# Side-chain swaps in a minibinder against a CheW-like protein

The target was a CheW-like domain-containing protein from unclassified Desulfurococcales.

Target sequence: MSDKNSVQLITFKIGDNVYAVDIQSVREVVETKDIAKLPRENSYIEGIMNLRGRIVTLINLSEVLGIPTALENKKNSKYKVLISMNDNNRGAIGFIVDHVLGVLRVSKSDIEKPPLSSSGIVKGVVKSDKGLIVILDINRLISNLGLEGGSALEQ

Starting binder: DEEDEDDMTPEERREYRKARFKSQFRSILVIEANLNPELFERLARAAPKAGPTTPEERFEEVLDDEWKLNEPFYEKFLD

Co-folded model of the target and the binder:
Amino acid sequence: MSDKNSVQLITFKIGDNVYAVDIQSVREVVETKDIAKLPRENSYIEGIMNLRGRIVTLINLSEVLGIPTALENKKNSKYKVLISMNDNNRGAIGFIVDHVLGVLRVSKSDIEKPPLSSSGIVKGVVKSDKGLIVILDINRLISNLGLEGGSALEQ
Amino acid sequence: DEEDEDDMTPEERREYRKARFKSQFRSILVIEANLNPELFERLARAAPKAGPTTPEERFEEVLDDEWKLNEPFYEKFLD
Repeated sequence: MSDKNSVQLITFKIGDNVYAVDIQSVREVVETKDIAKLPRENSYIEGIMNLRGRIVTLINLSEVLGIPTALENKKNSKYKVLISMNDNNRGAIGFIVDHVLGVLRVSKSDIEKPPLSSSGIVKGVVKSDKGLIVILDINRLISNLGLEGGSALEQ
Repeated sequence: DEEDEDDMTPEERREYRKARFKSQFRSILVIEANLNPELFERLARAAPKAGPTTPEERFEEVLDDEWKLNEPFYEKFLD
């Protein structure tokens, strides 16, 4: 059955809350312990990693969004990273999250735009059996941070 | 033993769900206030308040006002 009225979401946790992004905005999901940490000139840039020859800039999504995370005491855990489809000349961008929960298909009619969503980063919310899922636009987030085309690092 | 709704009365269950969903919608205000502080300041200016309070108290006041102003939207999620 063709279901052009649905979207597939990659769901994940940051802290106790569930978030999601459109699967079409994510190239792949990886886990790694091998990151090169960067000096803390940007609080949300955790570091970089080498993914099969590509340099990935790792963004701490909880820091960018200003929300609490459960990662602080997970010294021996791998980083869970959503690799963005957004490419630039300096390589790929990846978002660190607490846990990846999986893929969920939802009807577009079940997605509600919350009253507080004026930034464009929160695209909508949907109810699930695990509670509320907050849908984010990571491409717009990348633009707001000035990371497309490497512009944020030129300053 | 953390979220056993089966042991609750119908009214207790609804209040539990309401508190949980309000906490989840709280994260939306957190995100918007962090990424668009002018929006948060406009919401805080429009909200009634008794006087100067801590930033945390101002945030909770804005959240309560947004919940009350948009209760029909939020009530969709309690069933």

All structures and effects on binding reported here came from computation, not from experiment.

## Binder helix 2 and the adjoining loop

With S27Y, in helix 2, the binder was predicted to rank alongside the starting design. Neither sequence settled into a reliable pose on the target, so there were no contacts to compare. S27 stayed.

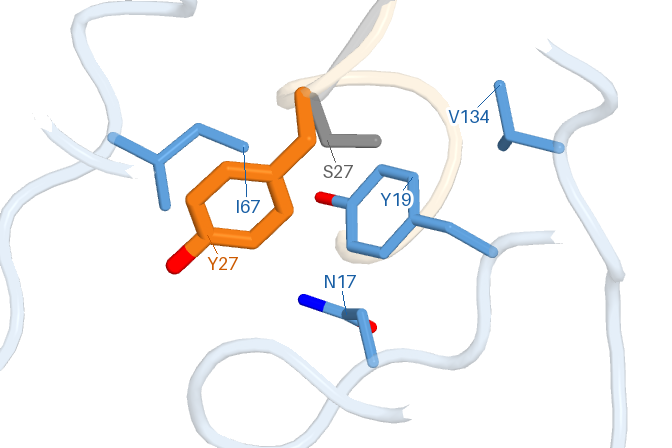
S27Y near target N17, Y19, I67 and V134, with the old side chain in gray, the new one in orange and target residues in blue. Only one of the repeated predictions is pictured each time, with dashes for its possible hydrogen bonds; some don't hold up in repeat predictions, and the text doesn't count them.

The sequence containing N36F, in the loop after helix 2, was modelled to bind more loosely. This candidate also lacked a trustworthy placement, which left the decline unexplained. The starting design remained the running best.

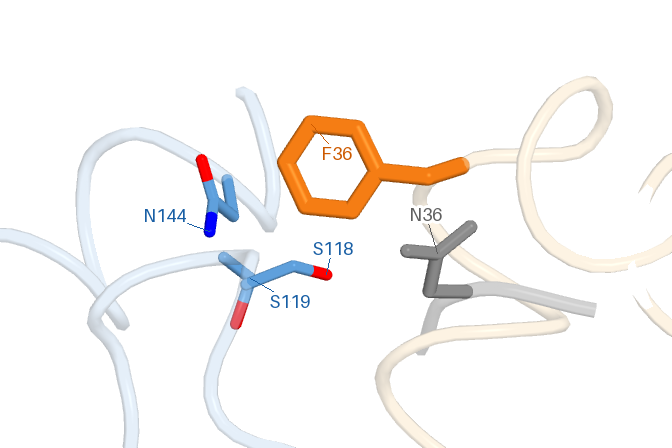
N36F with target S118, S119 and N144.

## Binder helices 2 and 4 along the target's loop and strands

The E66L+N70H+K76R variant was predicted to be a far stronger binder than the running best. With these helix 4 swaps, a well-defined pose appeared. Binder L66 lay against target L116, H70 rested on target P115 and L116, and R76 formed a salt bridge with target E112. Helix 4 thus seemed to cover a nonpolar stretch of target loop while pairing with a nearby charge. No single swap could take the credit, and all three were carried forward.

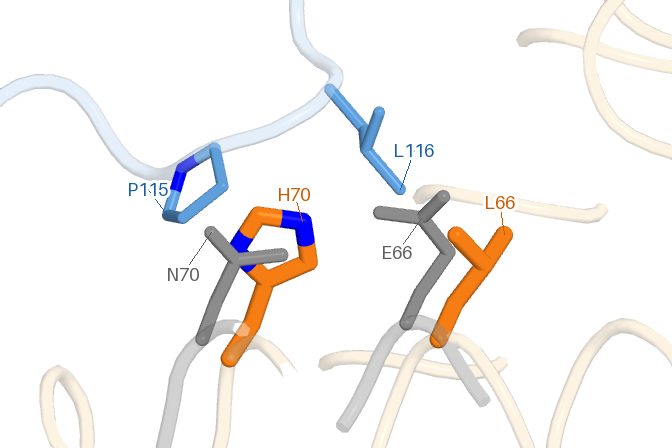
E66L and N70H beside target P115 and L116, with the old binder laid onto the new pose.

Under L35Y, in helix 2, the computed affinity fell sharply. The leucine had packed against target I121 and N144. Tyrosine kept those partners, reached target V64 and L141, and hydrogen-bonded to the V64 backbone. Elsewhere, new contacts formed, but binder F25 left target L116 and binder S27 left target L65. The larger ring may have earned its extra contacts by displacing the helix. L35 stayed.

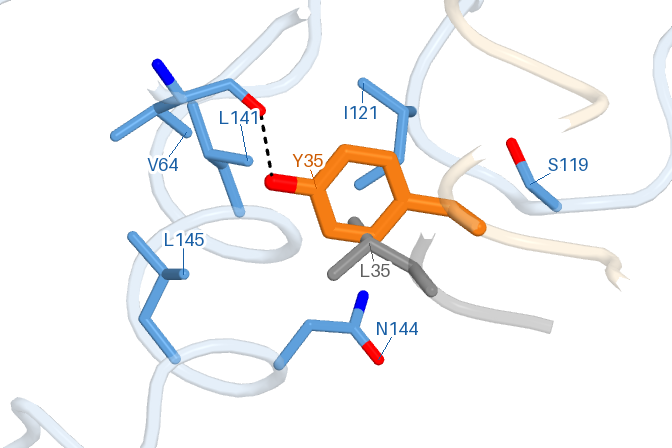
L35Y among target V64, S119, I121, L141, N144 and L145.

With Q24V, the binder was predicted to rank above the running best. The glutamine in helix 2 had touched target N17, L132 and V134 and hydrogen-bonded to the backbone of target V18 and L132. Valine touched only L132, but its neighbors rearranged. Binder I28 reached target V134, S23 gained a backbone hydrogen bond to target N17, and V30 moved onto target I67, while S27 and V30 left target L65. A compact nonpolar side chain probably let the helix seat better against the target's strands, despite the lost hydrogen bonds. This candidate became the running best.

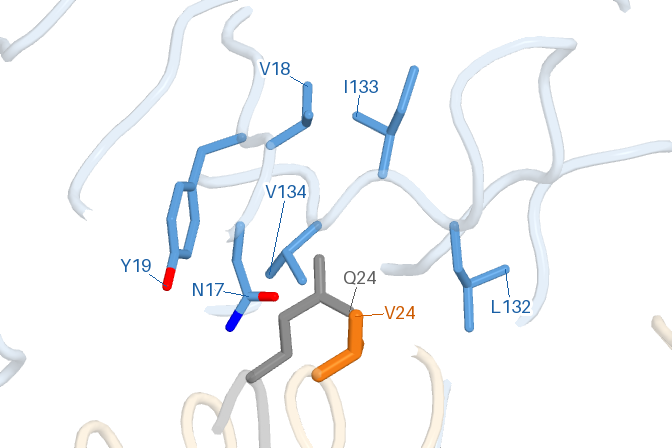
Q24V with target N17, V18, Y19, L132, I133 and V134.

## Binder helix 4 and the surface around target E112

The sequence containing F77Y was modelled to bind much more loosely. The phenylalanine had packed against target E112, V125, K127 and L132. Tyrosine hydrogen-bonded to E112 and kept the backbone bond to K127, but no longer packed on E112 or V125. Binder F25 also slid from target L116 to P115, and I28 from target P114 to P115. The hydroxyl appeared to pull the ring from its seat, so F77 was retained.

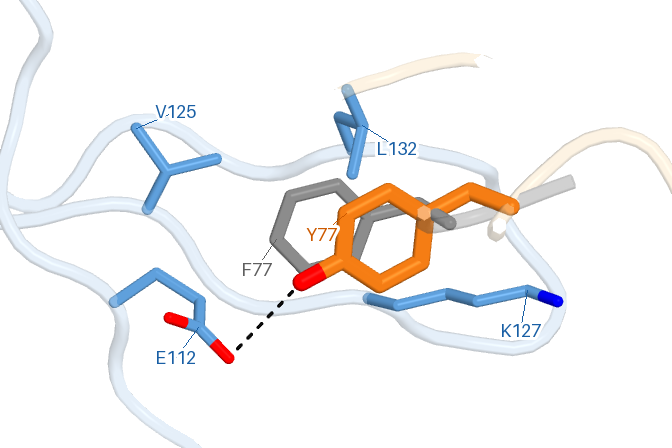
F77Y with target E112, V125, K127 and L132.

The F73L variant was a far weaker binder in the prediction. The phenylalanine had spread across target E112, K113, P114, P115 and V125, whereas leucine only grazed E112. Flat aromatic faces pack well against proline rings, and the smaller, branched side chain probably could not cover this patch. Binder F25 and I28 again slid to target P115, and the swap was dropped.

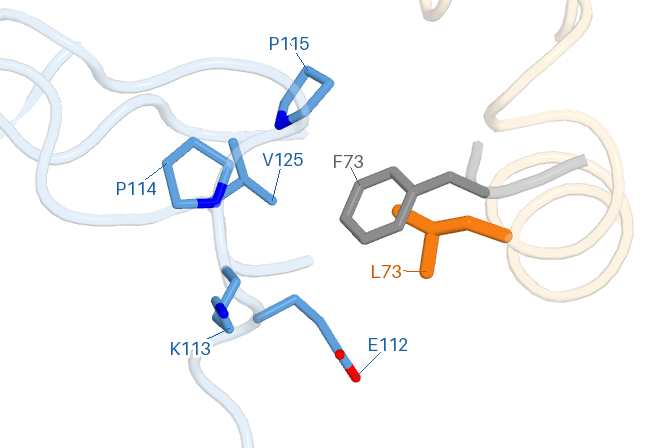
F73L beside target E112, K113, P114, P115 and V125.

Under R76S, the predicted affinity dropped steeply. Serine, short and uncharged, lost the salt bridge to target E112 and found no lasting partner. Binder F25 and I28 shifted as before, suggesting that the charge pair helped position helix 2 as well as helix 4. R76 stayed.

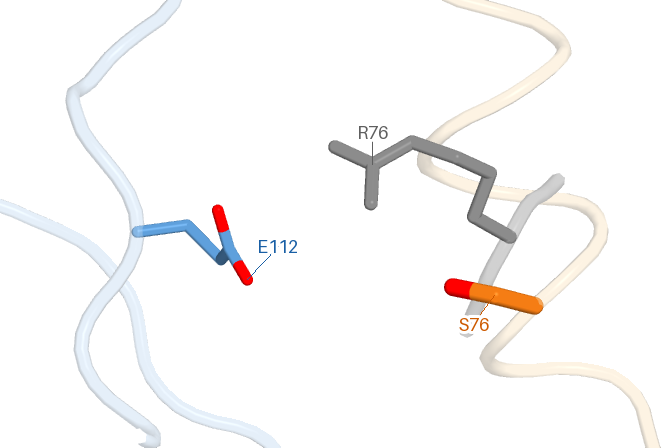
R76S and target E112.

With N34R+D65V+F73W, the binder was expected to rank below the running best. In helix 2, R34 kept the asparagine's hydrogen bond to the target V64 backbone but lost its packing on target L65 and G66. Binder position 65, in helix 4, had no stable contact as either residue. W73 covered most of the phenylalanine's patch and hydrogen-bonded to target E112, but lost K113. Binder F21 also left target L132, and F25 left target L116. The cost could not be assigned to one swap, and none was kept.

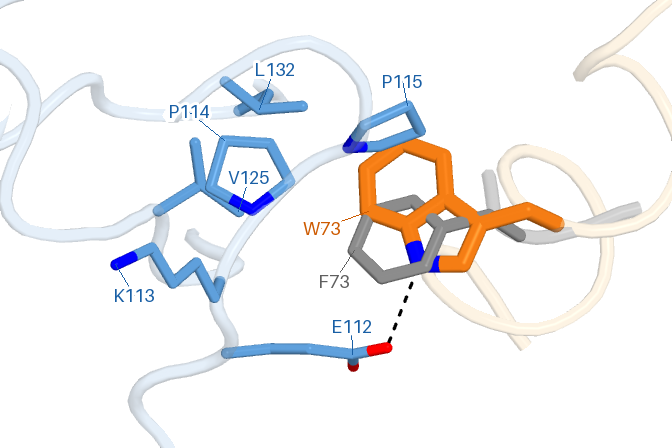
F73W with target E112, K113, P114, P115, V125 and L132.

The sequence containing R76E was computed to bind far more loosely. The salt bridge disappeared, and the glutamate made no sustained contact with the target. Its negative charge would be expected to repel target E112, although serine had shown that removing the arginine was already costly. The running best was unchanged.

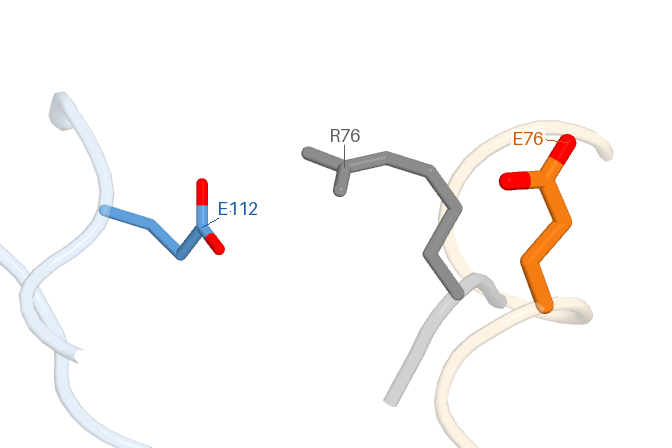
R76E and target E112.

The R76N variant was predicted to be a weaker binder than the running best. Asparagine did not hold on to target E112, and both binder F25 and H70 lost target L116. The penalty was smaller than with serine or glutamate, for reasons the contacts did not reveal. All three replacements pointed to the value of a long, positive side chain, and R76 stayed.

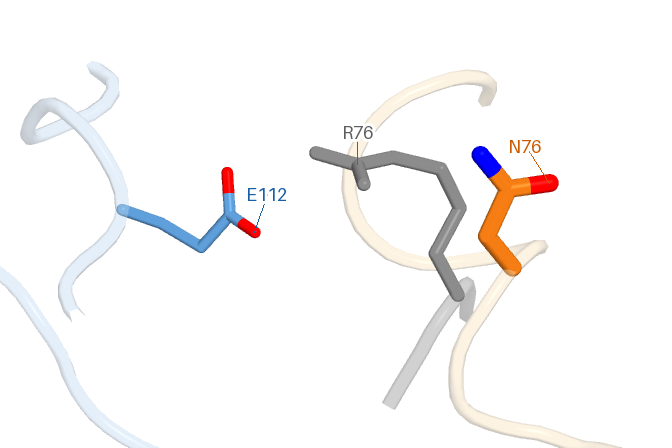
R76N and target E112.

## Binder contacts from target L116 across to Y19 and I67

Under F25V, in helix 2, the modelled affinity declined sharply. The phenylalanine had packed on target L116, but valine had no consistent partner. Binder F73 also lost target K113 and V125. The ring probably both reached the target loop and supported the packing of helix 4, so it was retained.

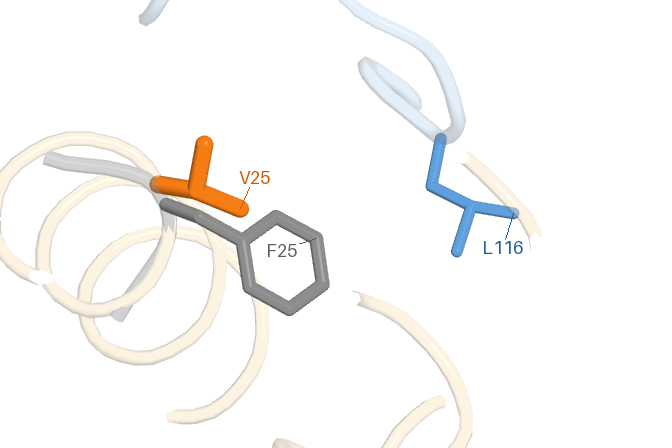
F25V and target L116.

With F21H+R76N+F77W, the binder was predicted to rank far below the running best. In helix 2, H21 still touched target L132, as the phenylalanine had. W77 kept its predecessor's packing partners but lost the backbone hydrogen bond to target K127, and N76 again gave up the salt bridge. The decline exceeded that of R76N alone, suggesting a further cost from one or both ring swaps. The set was discarded.

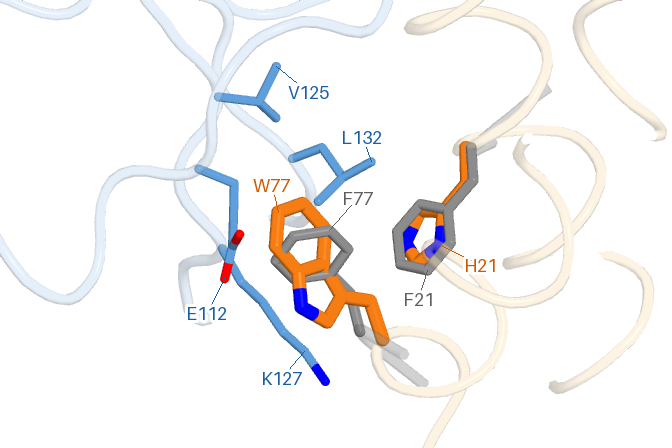
F21H and F77W with target E112, V125, K127 and L132.

The sequence containing S27R bound much more loosely in the model. The serine had hydrogen-bonded to target Y19, while arginine merely brushed target N17, Y19, I67 and P68. Binder R20 lost its hydrogen bonds to target D16 and N17, and S23 lost its backbone bond to N17. In this pose, the long side chain seemed to pry that part of helix 2 away. The earlier neutral result for tyrosine said little about fit, since no pose had been established then. S27 stayed.

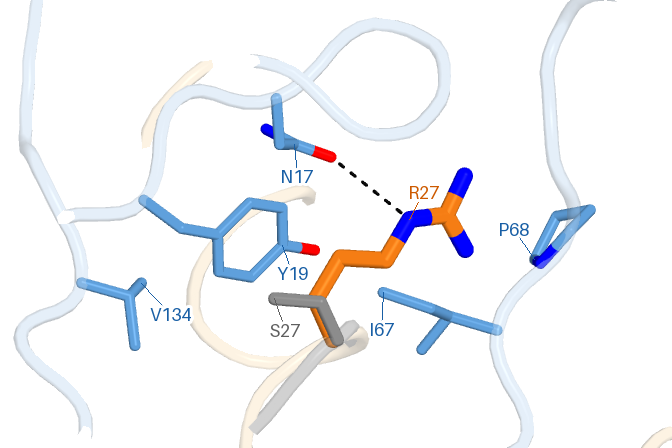
S27R among target N17, Y19, I67, P68 and V134.

The L66Q variant was predicted to be a stronger binder than the running best. Glutamine in helix 4 packed on target L116 just as leucine had, and binder L43, in helix 3, now joined it there. Glutamine can pack through its methylene groups while offering its amide to water, which may have suited a partly exposed site. This candidate became the running best.

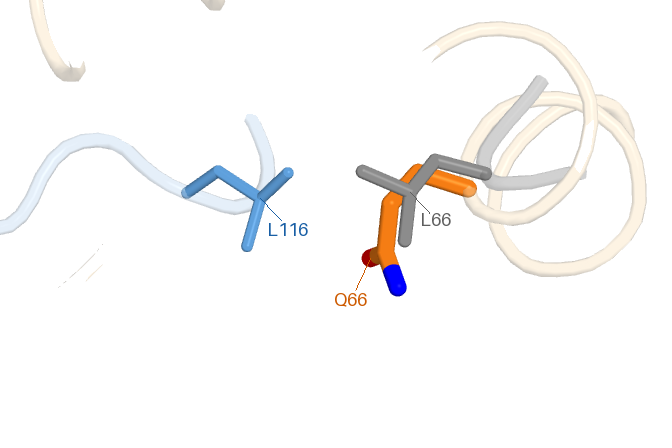
L66Q beside target L116.

Under I31L+F73Y+R76I, the computed affinity fell a long way, and the binder no longer had a dependable pose. Before the swaps, I31 in helix 2 had packed against target L65, I67 and V122, F73 had covered the target's proline patch, and R76 had paired with target E112. Losing that charge pair was a plausible contributor, but the effects could not be separated. None of the swaps was kept.

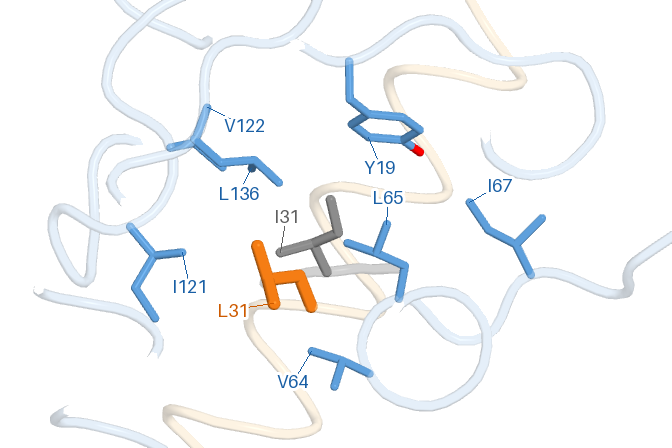
I31L with target Y19, V64, L65, I67, I121, V122 and L136.

With V24W+S27L+E32W, the binder was expected to rank far below the running best. No convincing placement survived these helix 2 swaps. V24 had touched target L132, and S27 had packed against and hydrogen-bonded to target Y19. E32 had lain along the target's L116–S119 loop, hydrogen-bonding to the backbone of S118 and S119 and to the S119 side chain. Added bulk and lost polar partners could both have mattered, and the set was dropped.

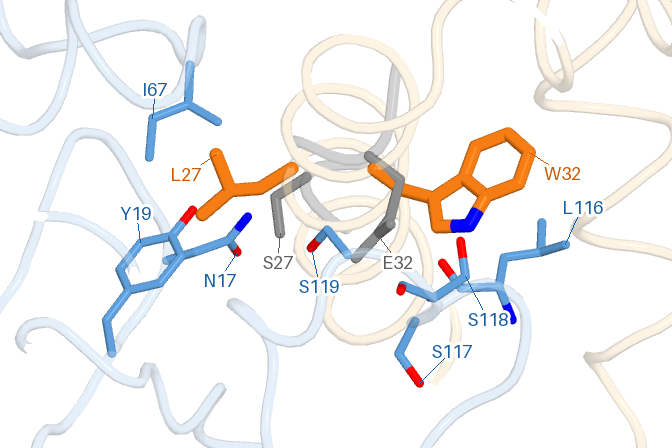
S27L and E32W near target N17, Y19, I67 and L116–S119, with the variant laid onto the earlier design's pose.

The sequence containing V30A was predicted to bind more loosely. The valine in helix 2 had packed on target G66 and I67, while alanine only skimmed those residues and target L65. A lone methyl group probably covered too little of this surface, so V30 stayed.

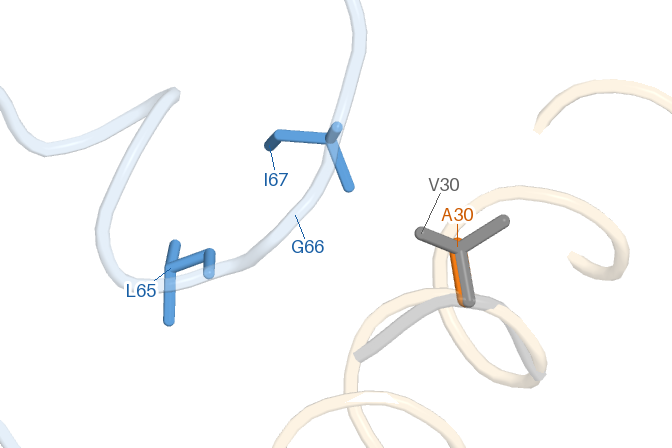
V30A with target L65, G66 and I67.

The I28F variant was computed to be a much weaker binder than the running best. Phenylalanine met the same target residues as isoleucine: P114, V122 and V134. Along helix 2, however, binder V30 and I31 lost target I67 and S23 lost its backbone bond to target N17, while V24 and S27 picked up other contacts. The ring was probably too large for the site and shifted the helix. I28 stayed.

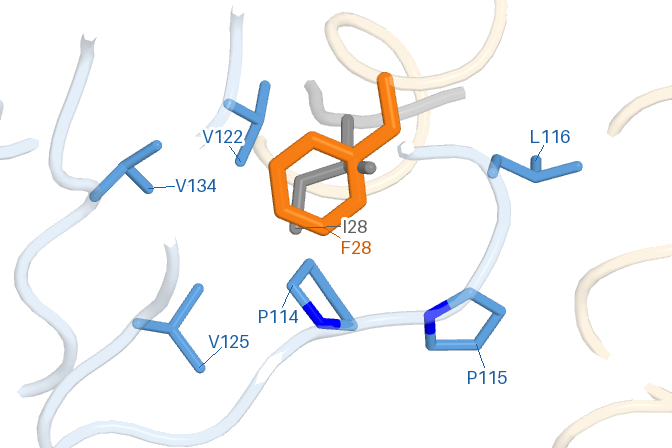
I28F among target P114, P115, L116, V122, V125 and V134.

## The whole interface

The best design overall carried Q24V+E66Q+N70H+K76R. It had a well-defined modelled interface and was predicted to bind far better than the start.

Final binder: DEEDEDDMTPEERREYRKARFKSVFRSILVIEANLNPELFERLARAAPKAGPTTPEERFEEVLDDQWKLHEPFYERFLD

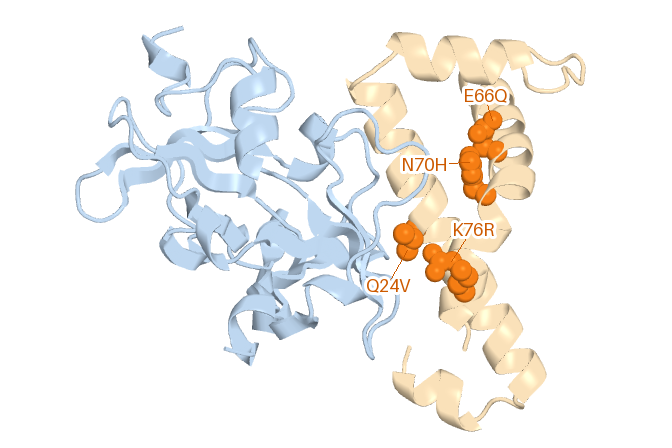
The final complex, with the target in pale blue, the binder in pale orange and the side chains that differ from the start as orange spheres.

The predictions favored closely fitted nonpolar side chains along binder helix 2. These were a compact V24 at target L132, F25 reaching target L116, I28 among target P114, V122 and V134, V30 against target G66 and I67, and L35 at target I121. A small, polar S27 suited target Y19. Binder R20 and S23 at target N17, I31 at target L65, I67 and V122, and E32 along target S118 and S119 also contributed contacts, though none was tested alone.

On helix 4, the predictions favored F73 over the target's proline patch, F77 against target V125, K127 and L132, and R76 paired with target E112. Glutamine was preferred to leucine at binder position 66, with H70 beside it on target P115 and L116.

They argued against extra bulk at binder positions 27, 28 and 35, smaller side chains at 25, 30 and 73, a ring hydroxyl at 77, and loss of the positive charge at 76. Added contacts or hydrogen bonds did not reliably improve predicted binding when the neighboring residues lost their fit.